The target was a predicted DNA-binding protein of the UPF0251 family from Desulfuromusa.

Target sequence, possibly a single domain: MSPRPRKPRKCCPSRRPADHMFKPAGTPVSKLQVVELEADELEALSLCDRDAMTQAEAGEQMEVSRGTVQRLVTSGRKKIIEALLSGHVLVIKPHD

Starting antibody Fv, numbered sequentially along each chain: VH: EVKLQESGPSLVKPSQTLSLTCSVTGDSIDSSYWSWIRQFPGNRLEYMGFVRSNGSAKYNPSLKSRISITRDTSKNQYYLDLNSVTTEDTAVYYCANKNLDYWGQGTTVTVSS VL: DIELTQSPATLSVTPGNSVSISCRASQSLARSEDLHALFWYQQKSHESPRLLIKYAMFLVSGIPSRFSGSGSGTDFTLSINSVETEDLAVYFCQQSLKSPKTFGGGTKLEIK

In silico complex, binder last:
Amino acid sequence: MSPRPRKPRKCCPSRRPADHMFKPAGTPVSKLQVVELEADELEALSLCDRDAMTQAEAGEQMEVSRGTVQRLVTSGRKKIIEALLSGHVLVIKPHD
Amino acid sequence: EVKLQESGPSLVKPSQTLSLTCSVTGDSIDSSYWSWIRQFPGNRLEYMGFVRSNGSAKYNPSLKSRISITRDTSKNQYYLDLNSVTTEDTAVYYCANKNLDYWGQGTTVTVSS
Amino acid sequence: DIELTQSPATLSVTPGNSVSISCRASQSLARSEDLHALFWYQQKSHESPRLLIKYAMFLVSGIPSRFSGSGSGTDFTLSINSVETEDLAVYFCQQSLKSPKTFGGGTKLEIK
Repeated sequence: MSPRPRKPRKCCPSRRPADHMFKPAGTPVSKLQVVELEADELEALSLCDRDAMTQAEAGEQMEVSRGTVQRLVTSGRKKIIEALLSGHVLVIKPHD
Repeated sequence: EVKLQESGPSLVKPSQTLSLTCSVTGDSIDSSYWSWIRQFPGNRLEYMGFVRSNGSAKYNPSLKSRISITRDTSKNQYYLDLNSVTTEDTAVYYCANKNLDYWGQGTTVTVSS
Repeated sequence: DIELTQSPATLSVTPGNSVSISCRASQSLARSEDLHALFWYQQKSHESPRLLIKYAMFLVSGIPSRFSGSGSGTDFTLSINSVETEDLAVYFCQQSLKSPKTFGGGTKLEIK
């Protein structure tokens, strides 16, 4: 079991999906607000919420502190919920 | 609300190192990415580089041998060091987040004998 | 590096009229589908840049609706409908498709 730099290692051996945009149907794209989900936020969410890792385990894999994972998960959850409830465009940011 | 504030000397002599500090409030620097940008006389903007949440940095290749971006998470600050400056490094220096939607006020640095 | 060429370098306009500012990229800024990594900034005298438009066309919350963005691929436009006196500024495009991030040379908007 080895951590990988900045990529989800545990659940997906392939690279992350190409950058995507998720949007409400029926509204012109130009009138929507954008919420940007960072690659690190999505990685933390996939490890903790999809793969059910503890934040400490995710931190080990991401090579960051548990506190950093907690902040990433909190921010990522808020962004996703805001996009869903307010009808924003969710843009998935690439790894840098 | 995220706020960024640059600090450091306004005058640096050629061949010395320019050292600037960005103080961040409203967010933790260890859970986000933080950038330095500079603006030359005549308005031209140059992205200098950033430091990642894990402390590693990435630099504009035009500056790679001279630039260092570091951070101190206990102070919630990150730093720019630019070595061997010349008068061509005279600019307004900005700190900003990775996506460039929060900018500091900028600090003018003049490189002069 | 991706070069961004803005035109014109300077615009002079009477309040109430509309203007367009062009930004041309040296290569496509498309990331996928209709997502272009092109951003527009306004910089007033003695201030830091202010983000107006993300991803070529998405107006930032709090920016007046008279600002809009369009374009795709290599050619992008910032439009200001019914210019107001507070719109006096320099406008920049910026790309985030490839490292390093780069900016256009700026367009100075002057008010007659």

All structures and effects on binding described here were computed, and none has been tested experimentally.

## Mutant 1: heavy-chain Y33F/light-chain Y55H

Heavy-chain Y33, in CDR-H1, only grazed target D40 and D96. Light-chain Y55, in CDR-L2, lay against target V34, E36 and V91 and hydrogen-bonded to E36. With Y33F/Y55H, the binder ended up with weaker predicted binding.

F33 rested against target D96, while H55 kept the hydrogen bond but lost the packing. The smaller ring may have left the target's valines poorly covered, although the paired replacements could not be judged separately.

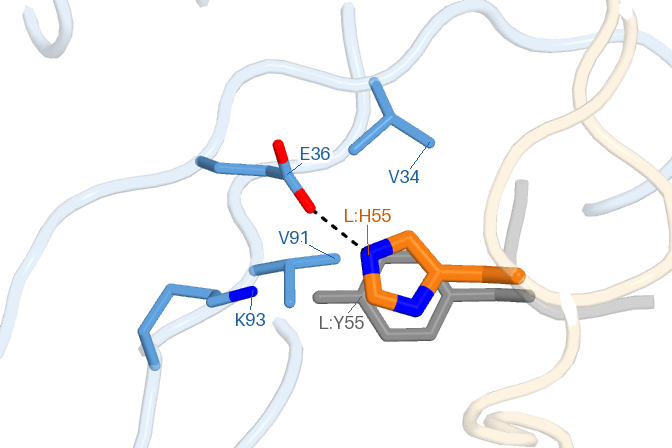
Light-chain Y55H near target V34, E36, V91 and K93, with the old side chain gray, the new one orange and target residues blue. Here and below, any dashes link polar atoms that lie close in one sampled model; the text counts only contacts that most of the models share.

## Mutant 2: light-chain F58D

Light-chain F58, in CDR-L2, sat on a hydrophobic patch formed by target V29, V34 and V89. For the F58D mutant, predicted binding deteriorated sharply.

The complex could not be modeled reliably. Aspartate presumably gave up the nonpolar contact and brought a charge to a surface that could not compensate for its lost water.

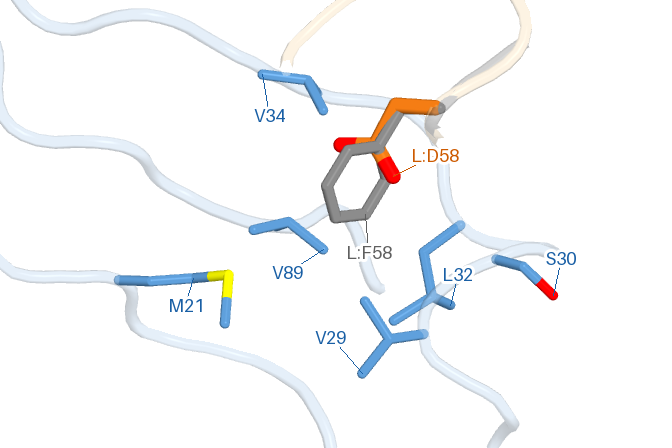
Light-chain F58D, laid onto the earlier design's pose, near target V29, L32, V34 and V89.

## Mutant 3: light-chain Y55R

Y55R replaced the light-chain tyrosine that covered target V34 and V91 and hydrogen-bonded to E36. Computed affinity for the target worsened greatly.

No dependable binding arrangement emerged. Arginine could in principle pair with target E36, but its flexible, charged side chain was probably a poor substitute for a ring lying across valines.

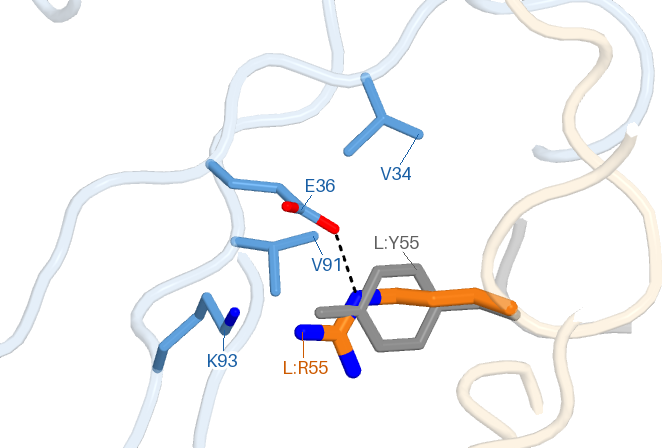
Light-chain Y55R beside target V34, E36, V91 and K93.

## Mutant 4: light-chain Y55W

Y55W put a larger aromatic in place of the same light-chain tyrosine, over target V34, E36 and V91. Introducing it lowered predicted binding, and the starting design remained the current lead.

W55 hydrogen-bonded to target E36 and touched V91 and K93, but no longer lay against V34. Elsewhere, heavy-chain S28 and D30 lost their interactions with target R71, and D30 its backbone hydrogen bond to T68. The bulkier ring may have shifted the whole antibody.

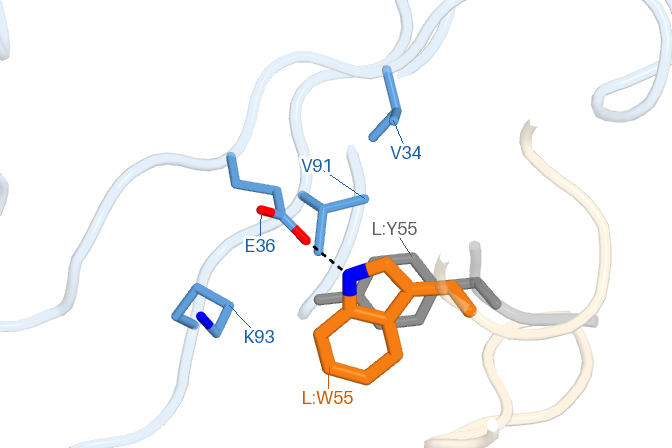
Light-chain Y55W beside target V34, E36, V91 and K93.

## Mutant 5: heavy-chain S31A/light-chain M57A

Heavy-chain S31, in CDR-H1, touched target R71, and light-chain M57, in CDR-L2, touched target S30. Against the current lead, S31A/M57A was predicted to bind better, and both replacements were carried forward.

A31 nestled against target R71 and L72, while A57 just brushed V29. Heavy-chain D30 gained packing with target R71 but lost its backbone hydrogen bond to T68, and heavy-chain S28 lost contact with R71. A small nonpolar group plausibly suited the leucine better than a hydroxyl did, but either replacement could have supplied the gain.

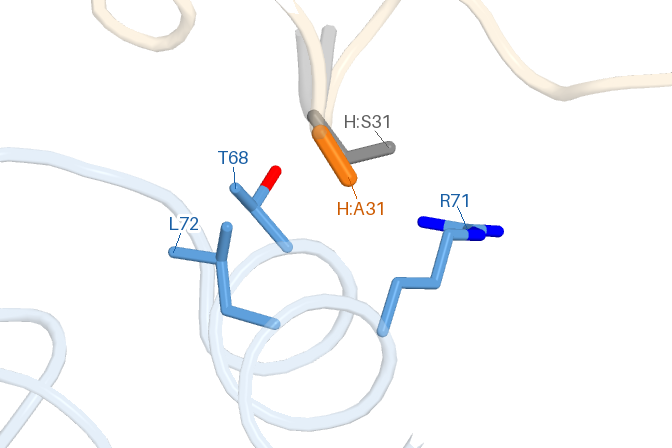
Heavy-chain S31A beside target T68, R71 and L72.

## Mutant 6: heavy-chain S53Q/light-chain Y55Q

Heavy-chain S53, in CDR-H2, hydrogen-bonded to target D40, while light-chain Y55 still covered target V34, E36 and V91. With both changed to glutamine, the binder was expected to bind far less strongly.

The modeled complex was too uncertain to interpret. Losing the tyrosine ring was a likely cause, given the earlier mutants, but S53Q could also have contributed.

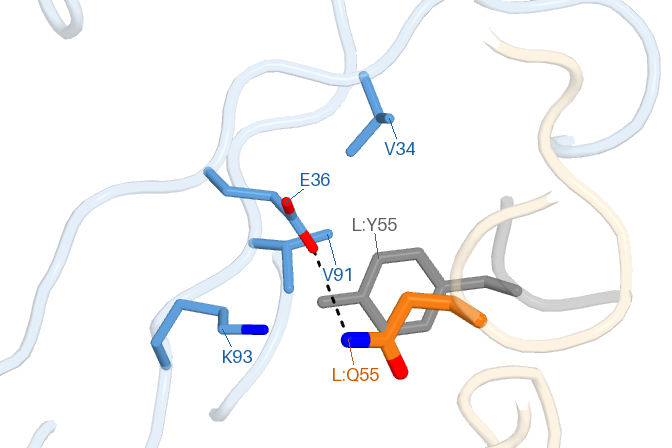
Light-chain Y55Q beside target V34, E36, V91 and K93.

## Mutant 7: heavy-chain S53V

S53V removed the heavy-chain hydroxyl that hydrogen-bonded to target D40. The binder ended up with stronger predicted binding and became the current lead.

V53 fitted against target D40 and V64. Heavy-chain Y33 now hydrogen-bonded to target D40, and heavy-chain D30 to T68, although light-chain S61 lost its backbone hydrogen bond to target Q33. Valine probably added useful nonpolar contact while the tyrosine took over as the aspartate's partner.

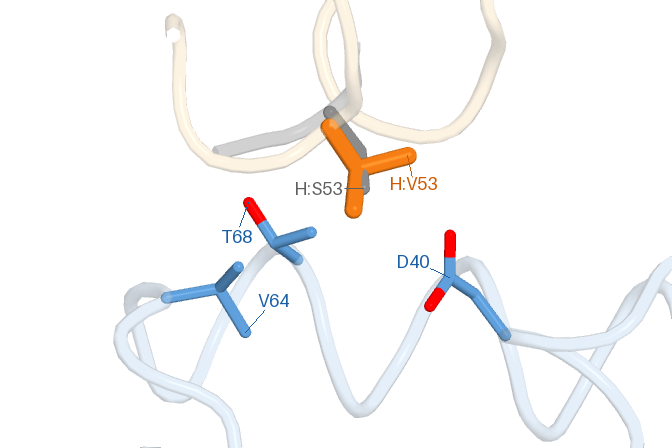
Heavy-chain S53V beside target D40, V64 and T68.

## Mutant 8: heavy-chain D30H/A31N

In CDR-H1, heavy-chain D30 hydrogen-bonded to target T68 and formed a salt bridge with R71, while heavy-chain A31 touched target R71 and L72. For the D30H/A31N mutant, modeled binding deteriorated.

Both new residues touched and hydrogen-bonded to target R71, but the salt bridge and the contacts with T68 and L72 disappeared. Heavy-chain V53 also came away from target D40 and V64. The larger side chains may have displaced the loops, though neither was tested alone.

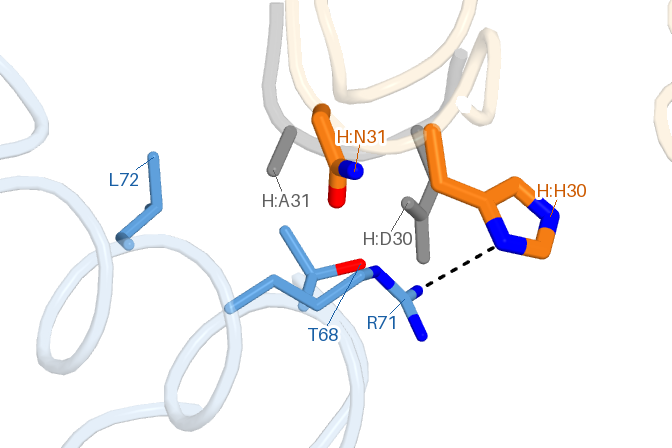
Heavy-chain D30H/A31N beside target T68, R71 and L72.

## Mutant 9: heavy-chain K98F

Heavy-chain K98, in CDR-H3, formed salt bridges with target E38 and D96 but also lay near the like-charged target K93. With K98F, predicted affinity was roughly maintained, and the replacement was not kept.

F98 leaned on target D96, and light-chain S61 regained its backbone hydrogen bond to target Q33. These contacts and relief from repulsion may have offset the lost salt bridges.

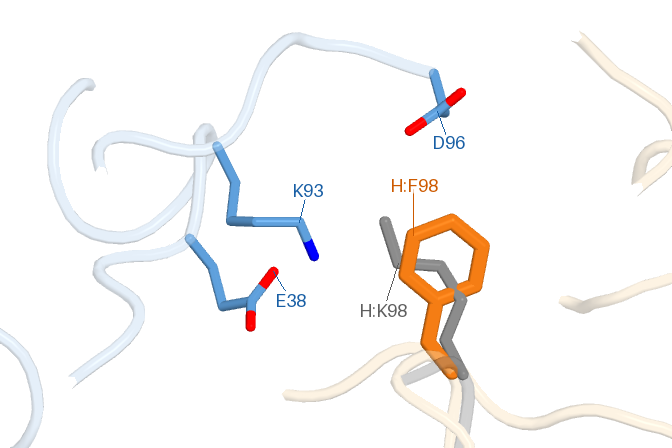
Heavy-chain K98F beside target E38, K93 and D96.

## Mutant 10: heavy-chain D30T

D30T removed the charge from the heavy-chain aspartate that engaged target T68 and R71. Introducing it left predicted binding essentially intact, and the current lead was unchanged.

T30 hydrogen-bonded to target R71 and no longer to T68. The salt bridge thus appeared dispensable, perhaps because a small neutral partner served the arginine about equally well.

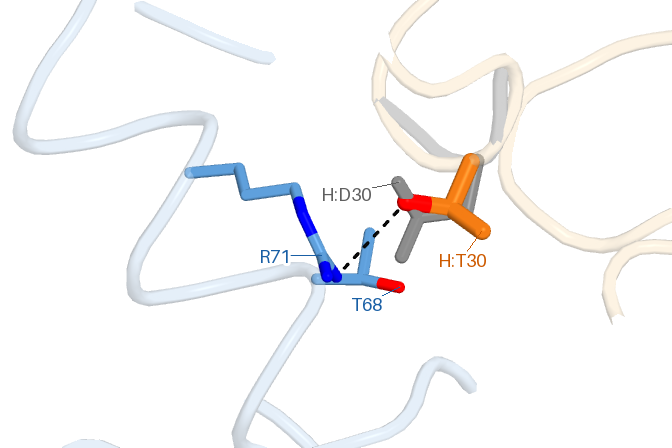
Heavy-chain D30T beside target T68 and R71.

## Mutant 11: light-chain S61R

Light-chain S61, in CDR-L2, made only marginal contact with target Q33. Compared with the current lead, S61R was computed to be about equivalent and was set aside.

R61 lay along target Q33 and made a backbone hydrogen bond with it. These additions probably sat too near the edge of the interface to count for much.

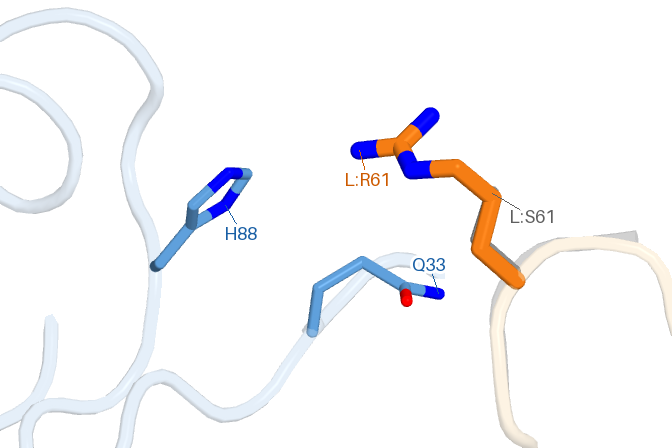
Light-chain S61R near target Q33 and H88.

## Mutant 12: light-chain S61K

S61K placed lysine at the same light-chain position, where serine skimmed target Q33. The binder was expected to bind about as strongly, so serine stayed.

K61 also made the backbone hydrogen bond to target Q33, while heavy-chain V53 lost contact with target V64. Serine had formed that bond in other models, suggesting that it required no particular side chain.

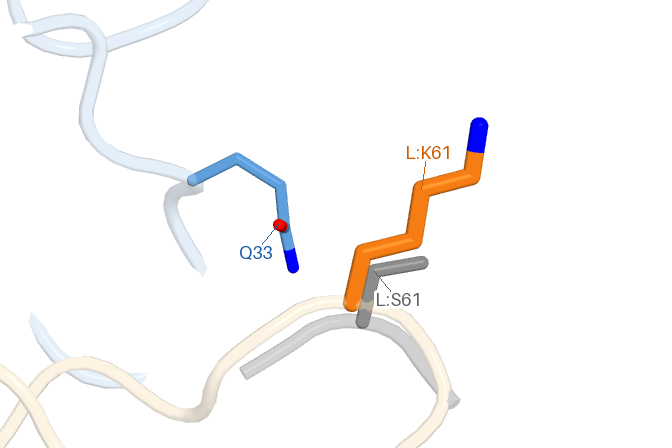
Light-chain S61K beside target Q33.

## Mutant 13: light-chain R31Q/F58Y

Light-chain R31, in CDR-L1, rested on target H20 and P94, and light-chain F58 covered target V29, L32, V34 and V89. With R31Q/F58Y, the binder ended up with much the same predicted binding, and neither replacement was adopted.

Q31 only brushed target H20, I92 and P94, whereas Y58 preserved the ring's hydrophobic contacts. Both changes seemed tolerable, although opposing effects could have canceled.

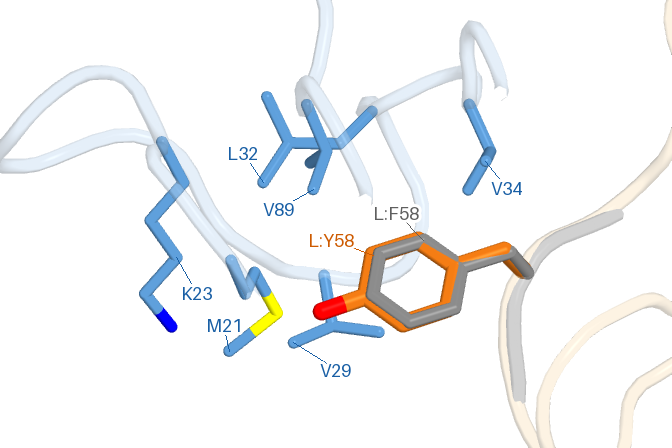
Light-chain F58Y near target V29, L32, V34 and V89.

## Mutant 14: light-chain F58I

F58I exchanged the light-chain ring over target V29, L32, V34 and V89 for a branched aliphatic side chain. For this mutant, predicted binding persisted almost unchanged, and phenylalanine was retained.

I58 reached only target V29 and V34, while light-chain A57 settled against target S30. Together with the aspartate and tyrosine results, this suggested that the position needed hydrophobic bulk but not necessarily a ring.

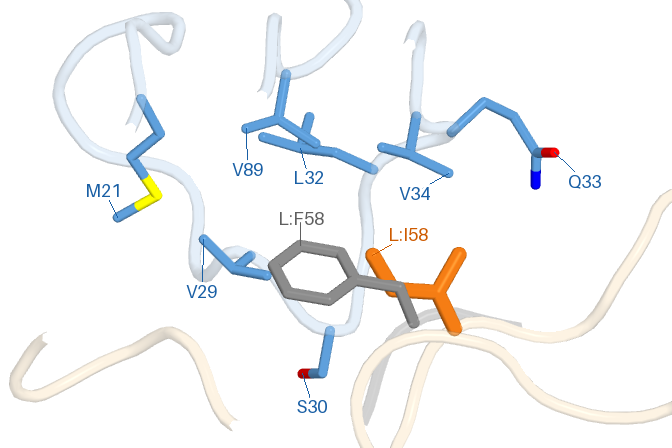
Light-chain F58I near target V29, S30, L32, V34 and V89.

## Mutant 15: heavy-chain Y33K

Y33K replaced the heavy-chain tyrosine that hydrogen-bonded to target D40 in the current lead. Computed affinity improved, and the replacement was carried forward.

K33 formed salt bridges with target E38, D40 and D96, while heavy-chain K98 gave up its bridge to E38. A flexible, positively charged side chain probably matched this acidic cluster better than a neutral ring could.

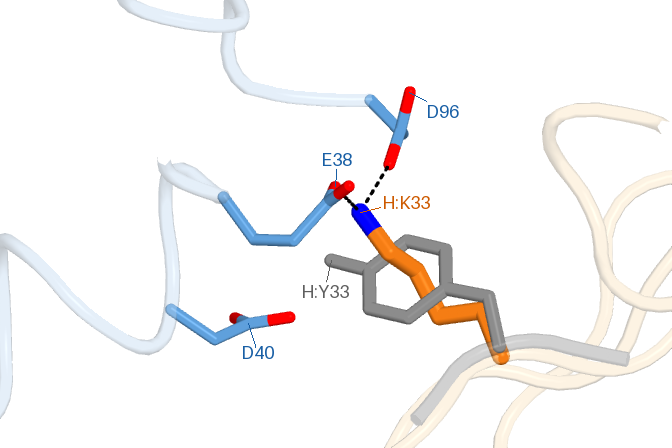
Heavy-chain Y33K beside target E38, D40 and D96.

## Mutant 16: heavy-chain A31T

A31T enlarged the heavy-chain alanine that sat against target R71 and L72. Introducing it lowered predicted binding, so alanine stayed.

T31 touched target T68 and R71 but not L72, and heavy-chain K33 lost its salt bridge to target E38. The serine and asparagine versions had also lacked the leucine contact, suggesting that this spot preferred a small nonpolar residue.

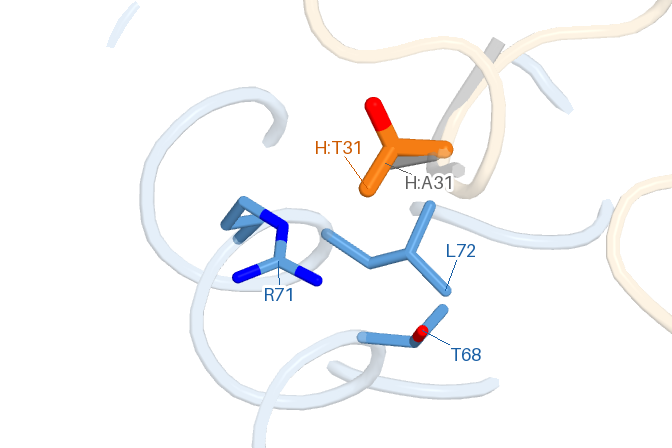
Heavy-chain A31T beside target T68, R71 and L72.

## Mutant 17: light-chain D34N

Light-chain D34, in CDR-L1, lay against target M21. Relative to the current lead, D34N was predicted to be about equivalent and was not taken further.

N34 made looser contact with target M21, and heavy-chain R52 lost a hydrogen bond to the backbone of target D96. The aspartate had formed no salt bridge with the target, which may explain why its charge was expendable.

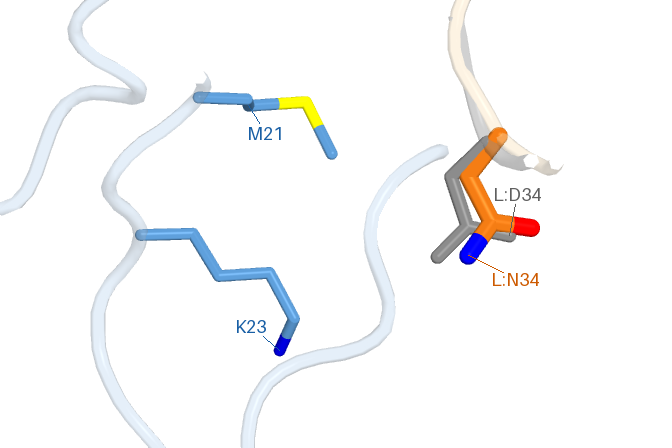
Light-chain D34N near target M21 and K23.

## Mutant 18: heavy-chain N99S

Heavy-chain N99, in CDR-H3, hydrogen-bonded to target E38 and K93. With N99S, the binder was expected to bind about as strongly, and the current lead stood.

S99 kept only the bond to target K93. The lost bond may have mattered little because heavy-chain K33 also engaged target E38 in the current lead.

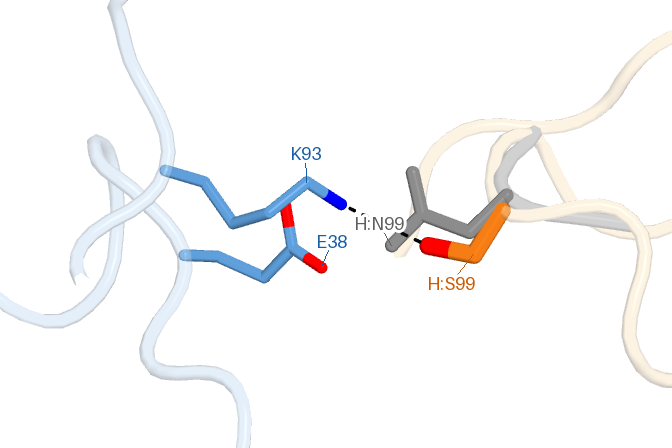
Heavy-chain N99S beside target E38 and K93.

## The final design

The best design was mutant 15, carrying heavy-chain S31A/Y33K/S53V and light-chain M57A. It was predicted to bind far better than the starting antibody, with a confidently modeled interface.

Final sequence: VH: EVKLQESGPSLVKPSQTLSLTCSVTGDSIDASKWSWIRQFPGNRLEYMGFVRVNGSAKYNPSLKSRISITRDTSKNQYYLDLNSVTTEDTAVYYCANKNLDYWGQGTTVTVSS VL: DIELTQSPATLSVTPGNSVSISCRASQSLARSEDLHALFWYQQKSHESPRLLIKYAAFLVSGIPSRFSGSGSGTDFTLSINSVETEDLAVYFCQQSLKSPKTFGGGTKLEIK

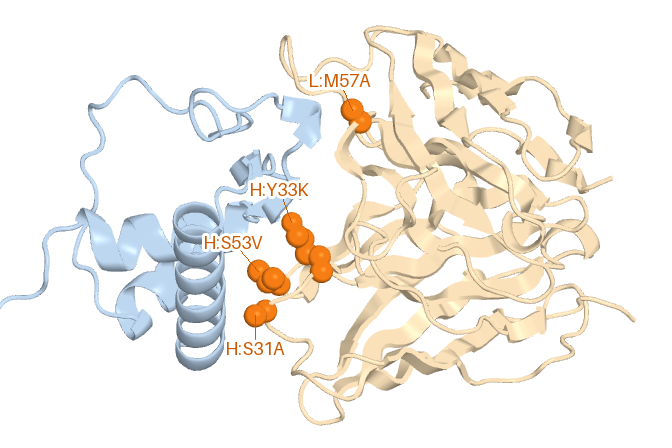
The whole final complex, with the target pale blue, the binder pale orange and side chains that differ from the start as orange spheres.

## What the predictions favored

On the light chain, the predictions favored tyrosine at 55, covering target V34 and V91 while hydrogen-bonding to E36, and a sizable hydrophobic residue at 58, facing target V29 and V34. Every mutant that replaced Y55 fared worse, whereas position 58 accepted isoleucine and, in a paired mutant, tyrosine.

On the heavy chain, they favored lysine at 33 for the acidic cluster of target E38, D40 and D96, valine at 53 beside target D40, and alanine at 31 against target R71 and L72. The alanine arrived together with light-chain M57A, so its share of that gain remained uncertain.

Heavy-chain 30, 98 and 99 and light-chain 34 and 61 each tolerated replacement without predicted benefit, even when a salt bridge or hydrogen bond came or went. The changes to avoid, on these predictions, were replacing light-chain Y55, putting an acidic residue at light-chain 58, and placing a larger polar side chain at heavy-chain 31.